The target is a MarR family transcriptional regulator from the Asgard group, possibly just one domain of it: MFAGILRSLPPSANFVFYVLDRLGPLPRHRLLDETNLPDRTLGYALEALLKMGLVTKMLDEKDARIRIYDIPSPIIIQA

The starting binder is an antibody Fv, with a heavy and a light chain: VH: EVQLVQSGPELKKPGASVKVSCKASGYTFTTGGLNWVRQAPGQGLEWMGWIITLIGLPTYADDFKGRFVFSLDTSVSTAYLQISSLKAEDTAVYYCERLDNPSNWGQGTLVTVSS VL: DIQVTQSPSSLSASVGDRVTITCITSTDVYNHFNWYQQKPGKVPKLLISGAGILRPGVPSRFSGSGSGTDFTLTISSLQPEDVATYYCLQPRYLPGTFGQGTKVEIK

Folding the sequences together gives this model.
């Protein structure tokens, strides 16, 4: 069940959050594949989630050019 | 360098109040969120709740609804935990934790409540 | 509240031993599972998030596995600096729930 804050964000951001919630941490290219969103749309969705603190990113330890996205506290805010 | 610096130890009587601060530096404070976690002496970790720093929206575990209040002062990049009507069972080290990469912990604030 | 049962509560092993710590949740938390290390007198440190994602700077002898309800932290070759209490956390459902901790000592 997703928090009421997610409802105030674009539908694409809600979908990206749902994918990360179900699949766990993913690199950006996997998020493109799993969401089938246009690249620019995924970028806006991730930016909104990052700014709100609902998602974090880290560098892949094998290739620092790769960003891995994760929900740090998927808990959390029940509507 | 990301740092979370907490206020110093507190010795309080039952029924008093305390306000623990957690000052952030080295990143944009309004991005992300902060966990509050406590650890009673000799005991394990206990999750208290979380606050989204952009909008100041707190979430509390049920055991911490009421006497425990999370707040922010974004002008000084500081989060606060206020505990009212202190009880002996509130004696613990209180930590703030940044929910980002890297994950960072404050050094902890010992709050001791004794008669 | 979701129960998180961590076992064992303590263990003693020799340098070089493989160490395994287990946490079991009372409900499916998908891959949302963290492991923390707290060395004596120090603050906790996040080792692993997302069940198996090793955090930057954490030695590769640490690994996490599992999904759903059964989660494992493994230290492939125990080192003297790994003496600590280890905690798991499910951060998926309110309230976040820590395991009771596992104190790891060297024989």

Numbering is sequential along each chain, and residues not marked heavy or light are the target's. At the outset, heavy CDR-H2 covers helical Ile5, Lys51 and Met52, while CDR-H3 reaches strand residues Thr56 and Met58. The light chain engages Asp21 and Arg22 on another helix and shares Met58. Both chains touch the loop from Ile71 to Ile76. All structures and binding outcomes here are computed, not measured.

## Variant 1: light 55 and 93

With light Arg55Ile and Tyr93Lys, the predicted verdict is severe impairment. Light Arg55 originally rests on Met58 and light Tyr93 grazes Ile75, but the variant cannot be placed reliably on the target. Either mutation could be responsible.

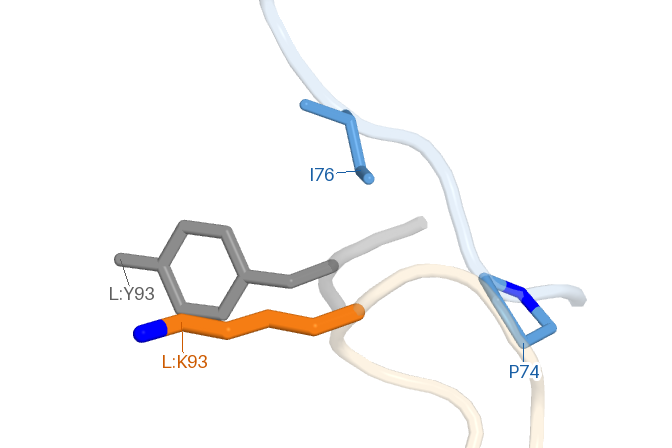
Light Tyr93Lys near target Pro74 and Ile76, with the old side chain gray, the new one orange and target residues blue. In every panel, a dashed line is a polar contact in that particular model; the text follows the consensus of the predictions, so the two can differ.

## Variant 2: heavy 100 and light 49

Given heavy Asp100Trp and light Ser49Lys, predicted binding drops sharply. Heavy Asp100 lies against Thr56, and light Ser49, in the framework, just reaches Asp70. Both replacements are larger and may crowd the strands, though no dependable model emerges to show it.

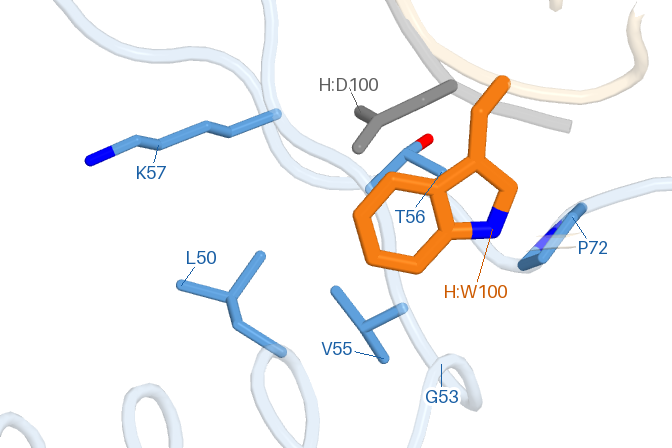
Heavy Asp100Trp with target Thr56, Lys57 and Pro72.

## Variant 3: heavy 100 and light 91

The heavy Asp100Arg and light Pro91Tyr variant is expected to bind far less strongly than the current lead, still the starting design. The original residues contact Thr56 and Pro74 respectively, and the new arrangement is uncertain. Heavy 100 may dislike bulk, but neither substitution there is tested alone.

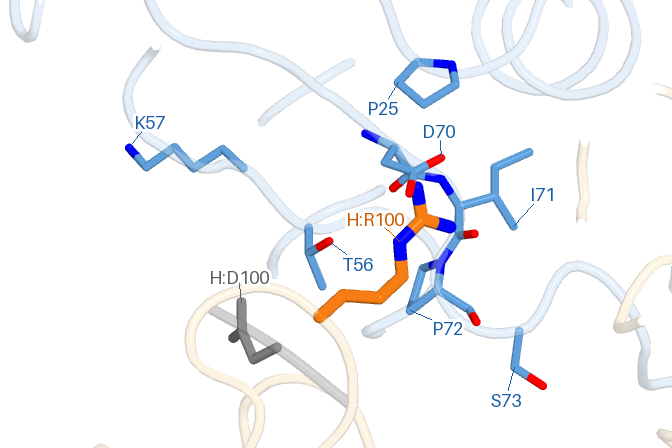
Heavy Asp100Arg, laid onto the earlier design's pose, with target Thr56, Lys57 and Asp70.

## Variant 4: light 32

Introducing light His32Tyr greatly impairs modelled binding. The histidine hydrogen-bonds to both the side chain and backbone of Asp21 and sits against Ile71. With tyrosine, no convincing complex forms. I infer that the longer phenol cannot reproduce the compact imidazole's bonding geometry.

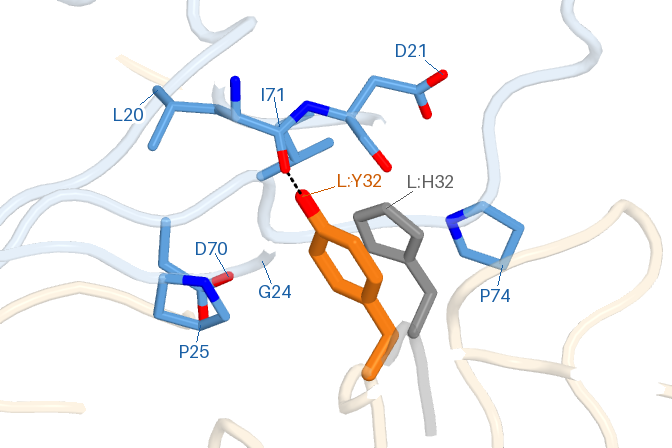
Light His32Tyr with target Leu20, Asp21 and Ile71.

## Variant 5: light 53 and 92

Predicted binding falls steeply with light Ile53Asn and Arg92Val. Light Ile53 covers Pro25 and Met58, and light Arg92 forms a salt bridge with Asp21. The variant's placement is unreliable, but a polar amide on a greasy patch and a lost charge partner are both plausible costs.

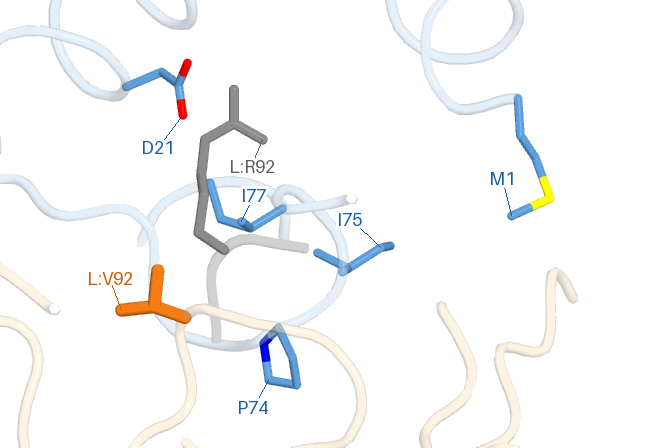
Light Arg92Val with target Asp21, Pro74 and Ile75.

## Variant 6: light 93

The light Tyr93Ile variant is predicted to bind more strongly and becomes the current lead. The side chain merely trades a glancing contact with Ile75 for one with Pro74, so the benefit is probably indirect. Light Asn31 and His32 gain hydrogen bonds to the backbone of Gly24 and Leu20, and light Tyr30 settles against Asp21. These apparently outweigh the loss of the light Tyr30 bond to Arg22 and of packing by heavy Asp100 and light Pro91.

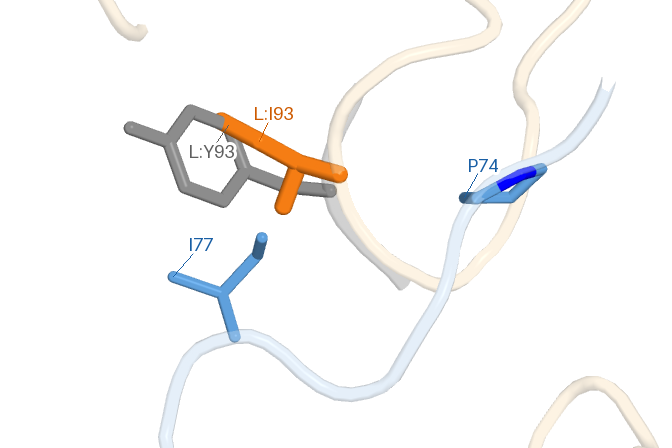
Light Tyr93Ile with target Pro74 and Ile77.

## Variant 7: heavy 50

For heavy Trp50Gly, the computed verdict is impairment. In the current lead, the indole lies across target Gly53, Leu54 and Ser73 and hydrogen-bonds to the Pro74 backbone. Glycine offers none of this, and the two new light-chain backbone bonds also disappear. Added packing of heavy Trp47 on Ile75 does not appear to compensate.

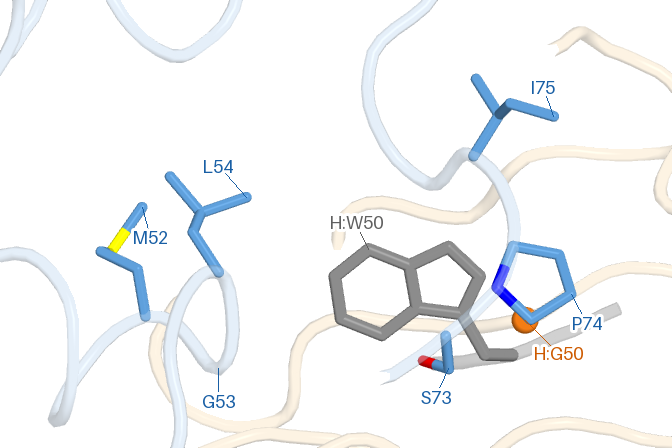
Heavy Trp50Gly with target Gly53, Leu54, Ser73 and Pro74.

## Variant 8: heavy 50 and light 53

Given heavy Trp50Phe and light Ile53Ala, expected binding drops heavily, and no trustworthy pose remains. Phenylalanine lacks the indole's hydrogen-bond donor, while alanine may fall short of Pro25, which the isoleucine touches. Since even glycine at heavy 50 does less harm, I suspect light 53 contributes.

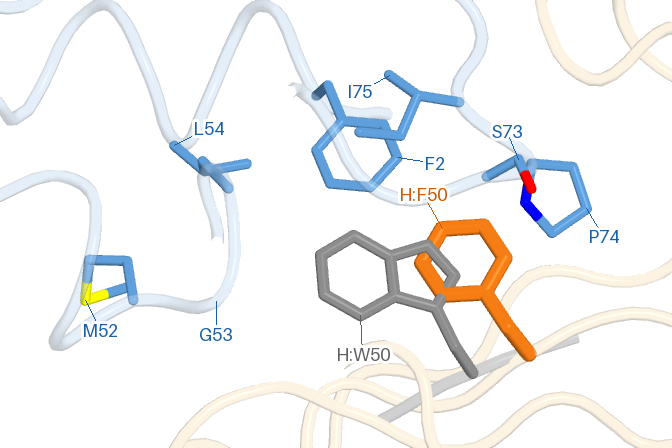
Heavy Trp50Phe with target Gly53, Ser73 and Pro74.

## Variant 9: heavy 99 and light 54

Carrying heavy Leu99Ile and light Leu54Lys, this variant is predicted to bind more strongly and takes over as the current lead. Heavy 99 stays against Pro72. Light 54, previously without a lasting contact, now forms a salt bridge with Glu61, while packing by heavy Leu54 on Lys51 and light Pro56 on Met58 lapses. The charge pair is an attractive explanation, but the mutations are not separated.

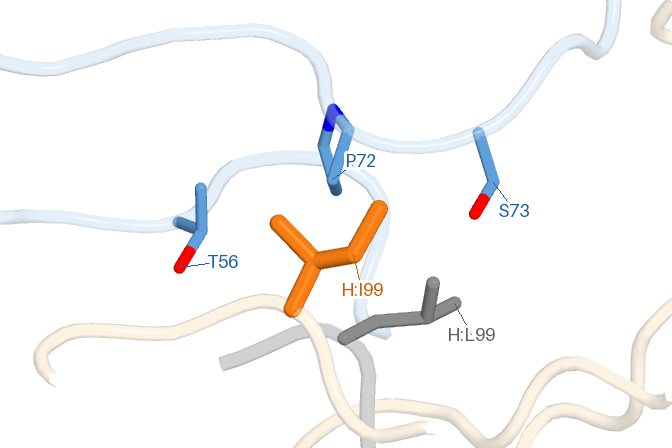
Heavy Leu99Ile with target Thr56, Pro72 and Ser73.

## Variant 10: light 92 and 96

If light Arg92Lys and Gly96Asn are introduced, the prediction is a large impairment. The lysine keeps the Asp21 salt bridge but loses the arginine's packing on Ile76. Light 96 goes from brushing Pro74 to hydrogen-bonding Ser73, and light His32 leaves Ile71. Lost packing, or strain from replacing a flexible glycine, may outweigh the new bond.

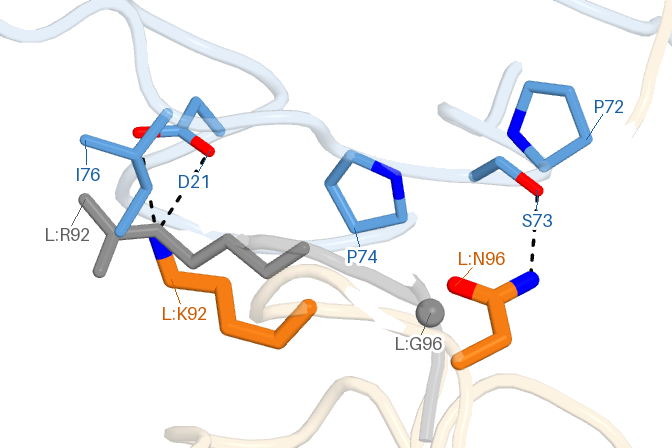
Light Arg92Lys and Gly96Asn with target Asp21, Ser73, Pro74 and Ile76.

## Variant 11: light 91 and 94

With light Pro91Arg and Leu94Val, predicted binding rises, making this the current lead. The proline only skims Pro72 through Pro74, whereas the arginine forms a salt bridge with Asp70, hydrogen-bonds to the Ile71 backbone and lies against Pro72. Light Val94 retains the leucine's packing on Pro74, Ile75 and Ile76, though not its backbone bond to Ile76. Elsewhere, heavy Trp50 gains Phe2, and light His32 swaps its Leu20 bond for one to Asp21. The arginine looks the likelier contributor, although the two arrive together.

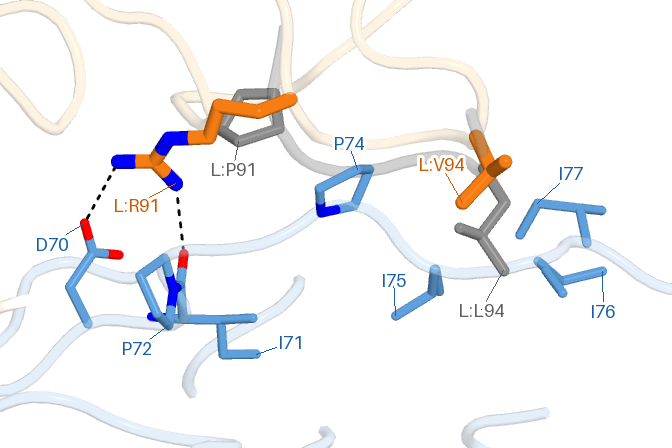
Light Leu94Val and Pro91Arg with target Asp70, Ile71, Pro72 and Pro74 through Ile76.

## Variant 12: heavy 59 and light 50

The heavy Thr59Asn and light Gly50Asn variant is modelled as binding less strongly than the current lead. Heavy 59, by now out of contact, picks up Phe2. Light 50 goes from grazing Pro25 and Asp70 to packing on the former and hydrogen-bonding the latter. However, the Glu61 salt bridge, light Arg92's backbone bond to Ile75 and light Val94's contact with Ile76 all go, suggesting that the local gains shift the binder unfavorably.

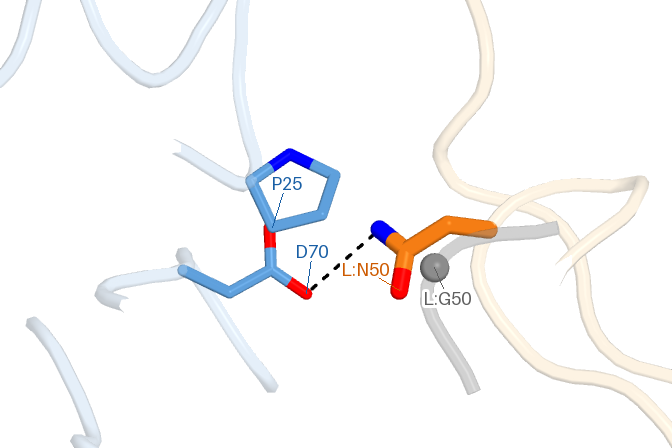
Light Gly50Asn with target Pro25 and Asp70.

## Variant 13: light 91

Light Arg91Lys on its own impairs predicted binding. Lysine preserves the Asp70 salt bridge and the Ile71 backbone bond but no longer rests on Pro72. Light His32 also loses a bond to Asp21, and light Arg92 its bond to Ile75. Charge alone seems insufficient here, and arginine's flat guanidinium group may fit the loop better.

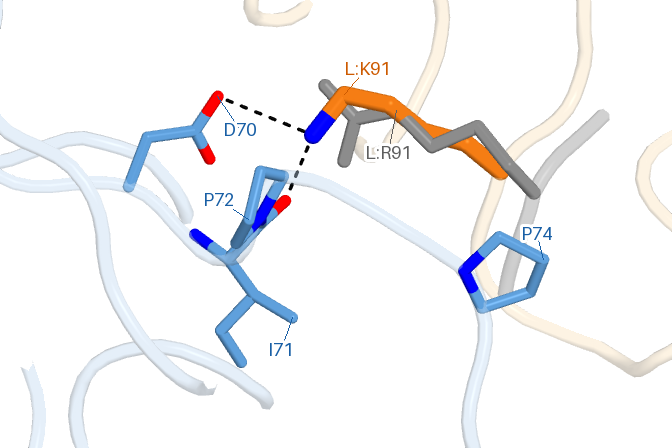
Light Arg91Lys with target Asp70, Ile71 and Pro72.

## Variant 14: heavy 32 and light 31

Given heavy Gly32Lys and light Asn31Tyr, computed binding stays about level, and the current lead is kept. Heavy 32 gives up faint contacts around Lys51. Light 31 exchanges its Gly24 backbone bond for packing on Leu23 and Gly24, apparently a fair trade. The light His32 and Arg92 bonds lost in the previous variant go here too, so they alone may not explain that decline.

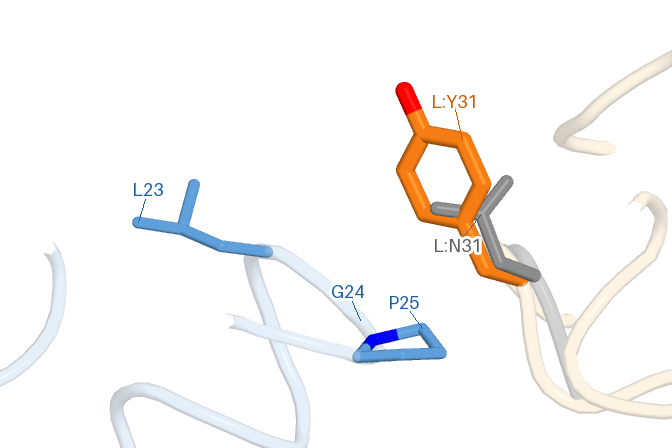
Light Asn31Tyr with target Leu23, Gly24 and Pro25.

## Variant 15: heavy 99 and 101

The heavy Ile99Tyr and Asn101Trp variant is predicted to bind far less strongly than the current lead. Both positions keep their partners, Pro72 and Met58 respectively, and the tyrosine adds a hydrogen bond to Asp70. Yet the Glu61 salt bridge and the Ile75 backbone bond are lost. Two large rings may displace the light chain, though the contacts hardly account for so large a drop.

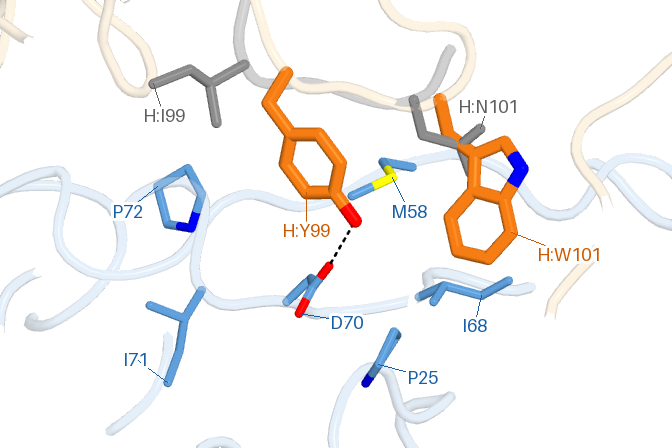
Heavy Ile99Tyr and Asn101Trp with target Met58, Asp70 and Pro72, the old binder laid onto the new pose.

## The overall best

Variant 11 is the best design, with a confidently modelled interface and much better predicted binding than the start. It carries heavy Leu99Ile and light Leu54Lys, Pro91Arg, Tyr93Ile and Leu94Val.

Its sequence is: VH: EVQLVQSGPELKKPGASVKVSCKASGYTFTTGGLNWVRQAPGQGLEWMGWIITLIGLPTYADDFKGRFVFSLDTSVSTAYLQISSLKAEDTAVYYCERIDNPSNWGQGTLVTVSS VL: DIQVTQSPSSLSASVGDRVTITCITSTDVYNHFNWYQQKPGKVPKLLISGAGIKRPGVPSRFSGSGSGTDFTLTISSLQPEDVATYYCLQRRIVPGTFGQGTKVEIK

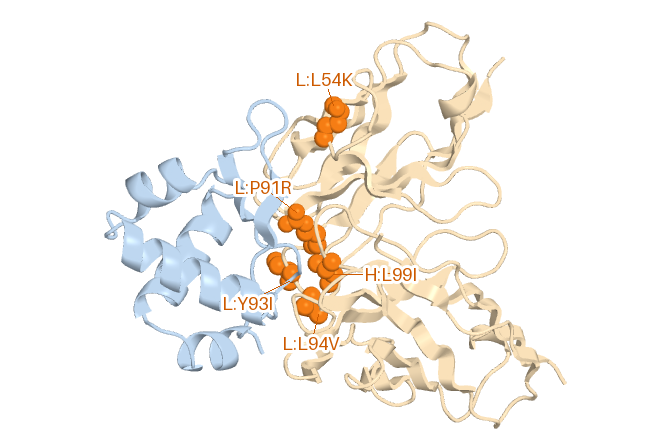
The whole final complex, with the target pale blue, the binder pale orange and side chains that differ from the start as orange spheres.

## What this target wants

The predictions favor positive light-chain partners for three target acids: Arg92 for Asp21, Lys54 for Glu61 and Arg91 for Asp70. Histidine at light 32 completes the hydrogen bonding around Asp21. The best-supported choices, each tested by a single mutation, are light His32, Arg91 and Ile93, and heavy Trp50.

Around these, the models favor close packing: tryptophan at heavy 50 against Phe2 and Ser73, aliphatic CDR-H2 residues over Ile5 and Met52, and modest hydrophobic side chains at heavy 99 on Pro72, light 53 on Pro25 and Met58, and light 94 on Pro74 through Ile76. Light 31 seems to accept either a hydrogen-bonding amide or an aromatic ring.

They disfavor tyrosine at light 32, lysine in place of light Arg91, and stripping the side chain from heavy 50. On the weaker evidence of paired mutations, they also argue against bulkier residues at heavy 99 through 101, shrinking light Ile53, replacing light Arg92, and adding hydrogen bonds at the expense of existing salt bridges and packing.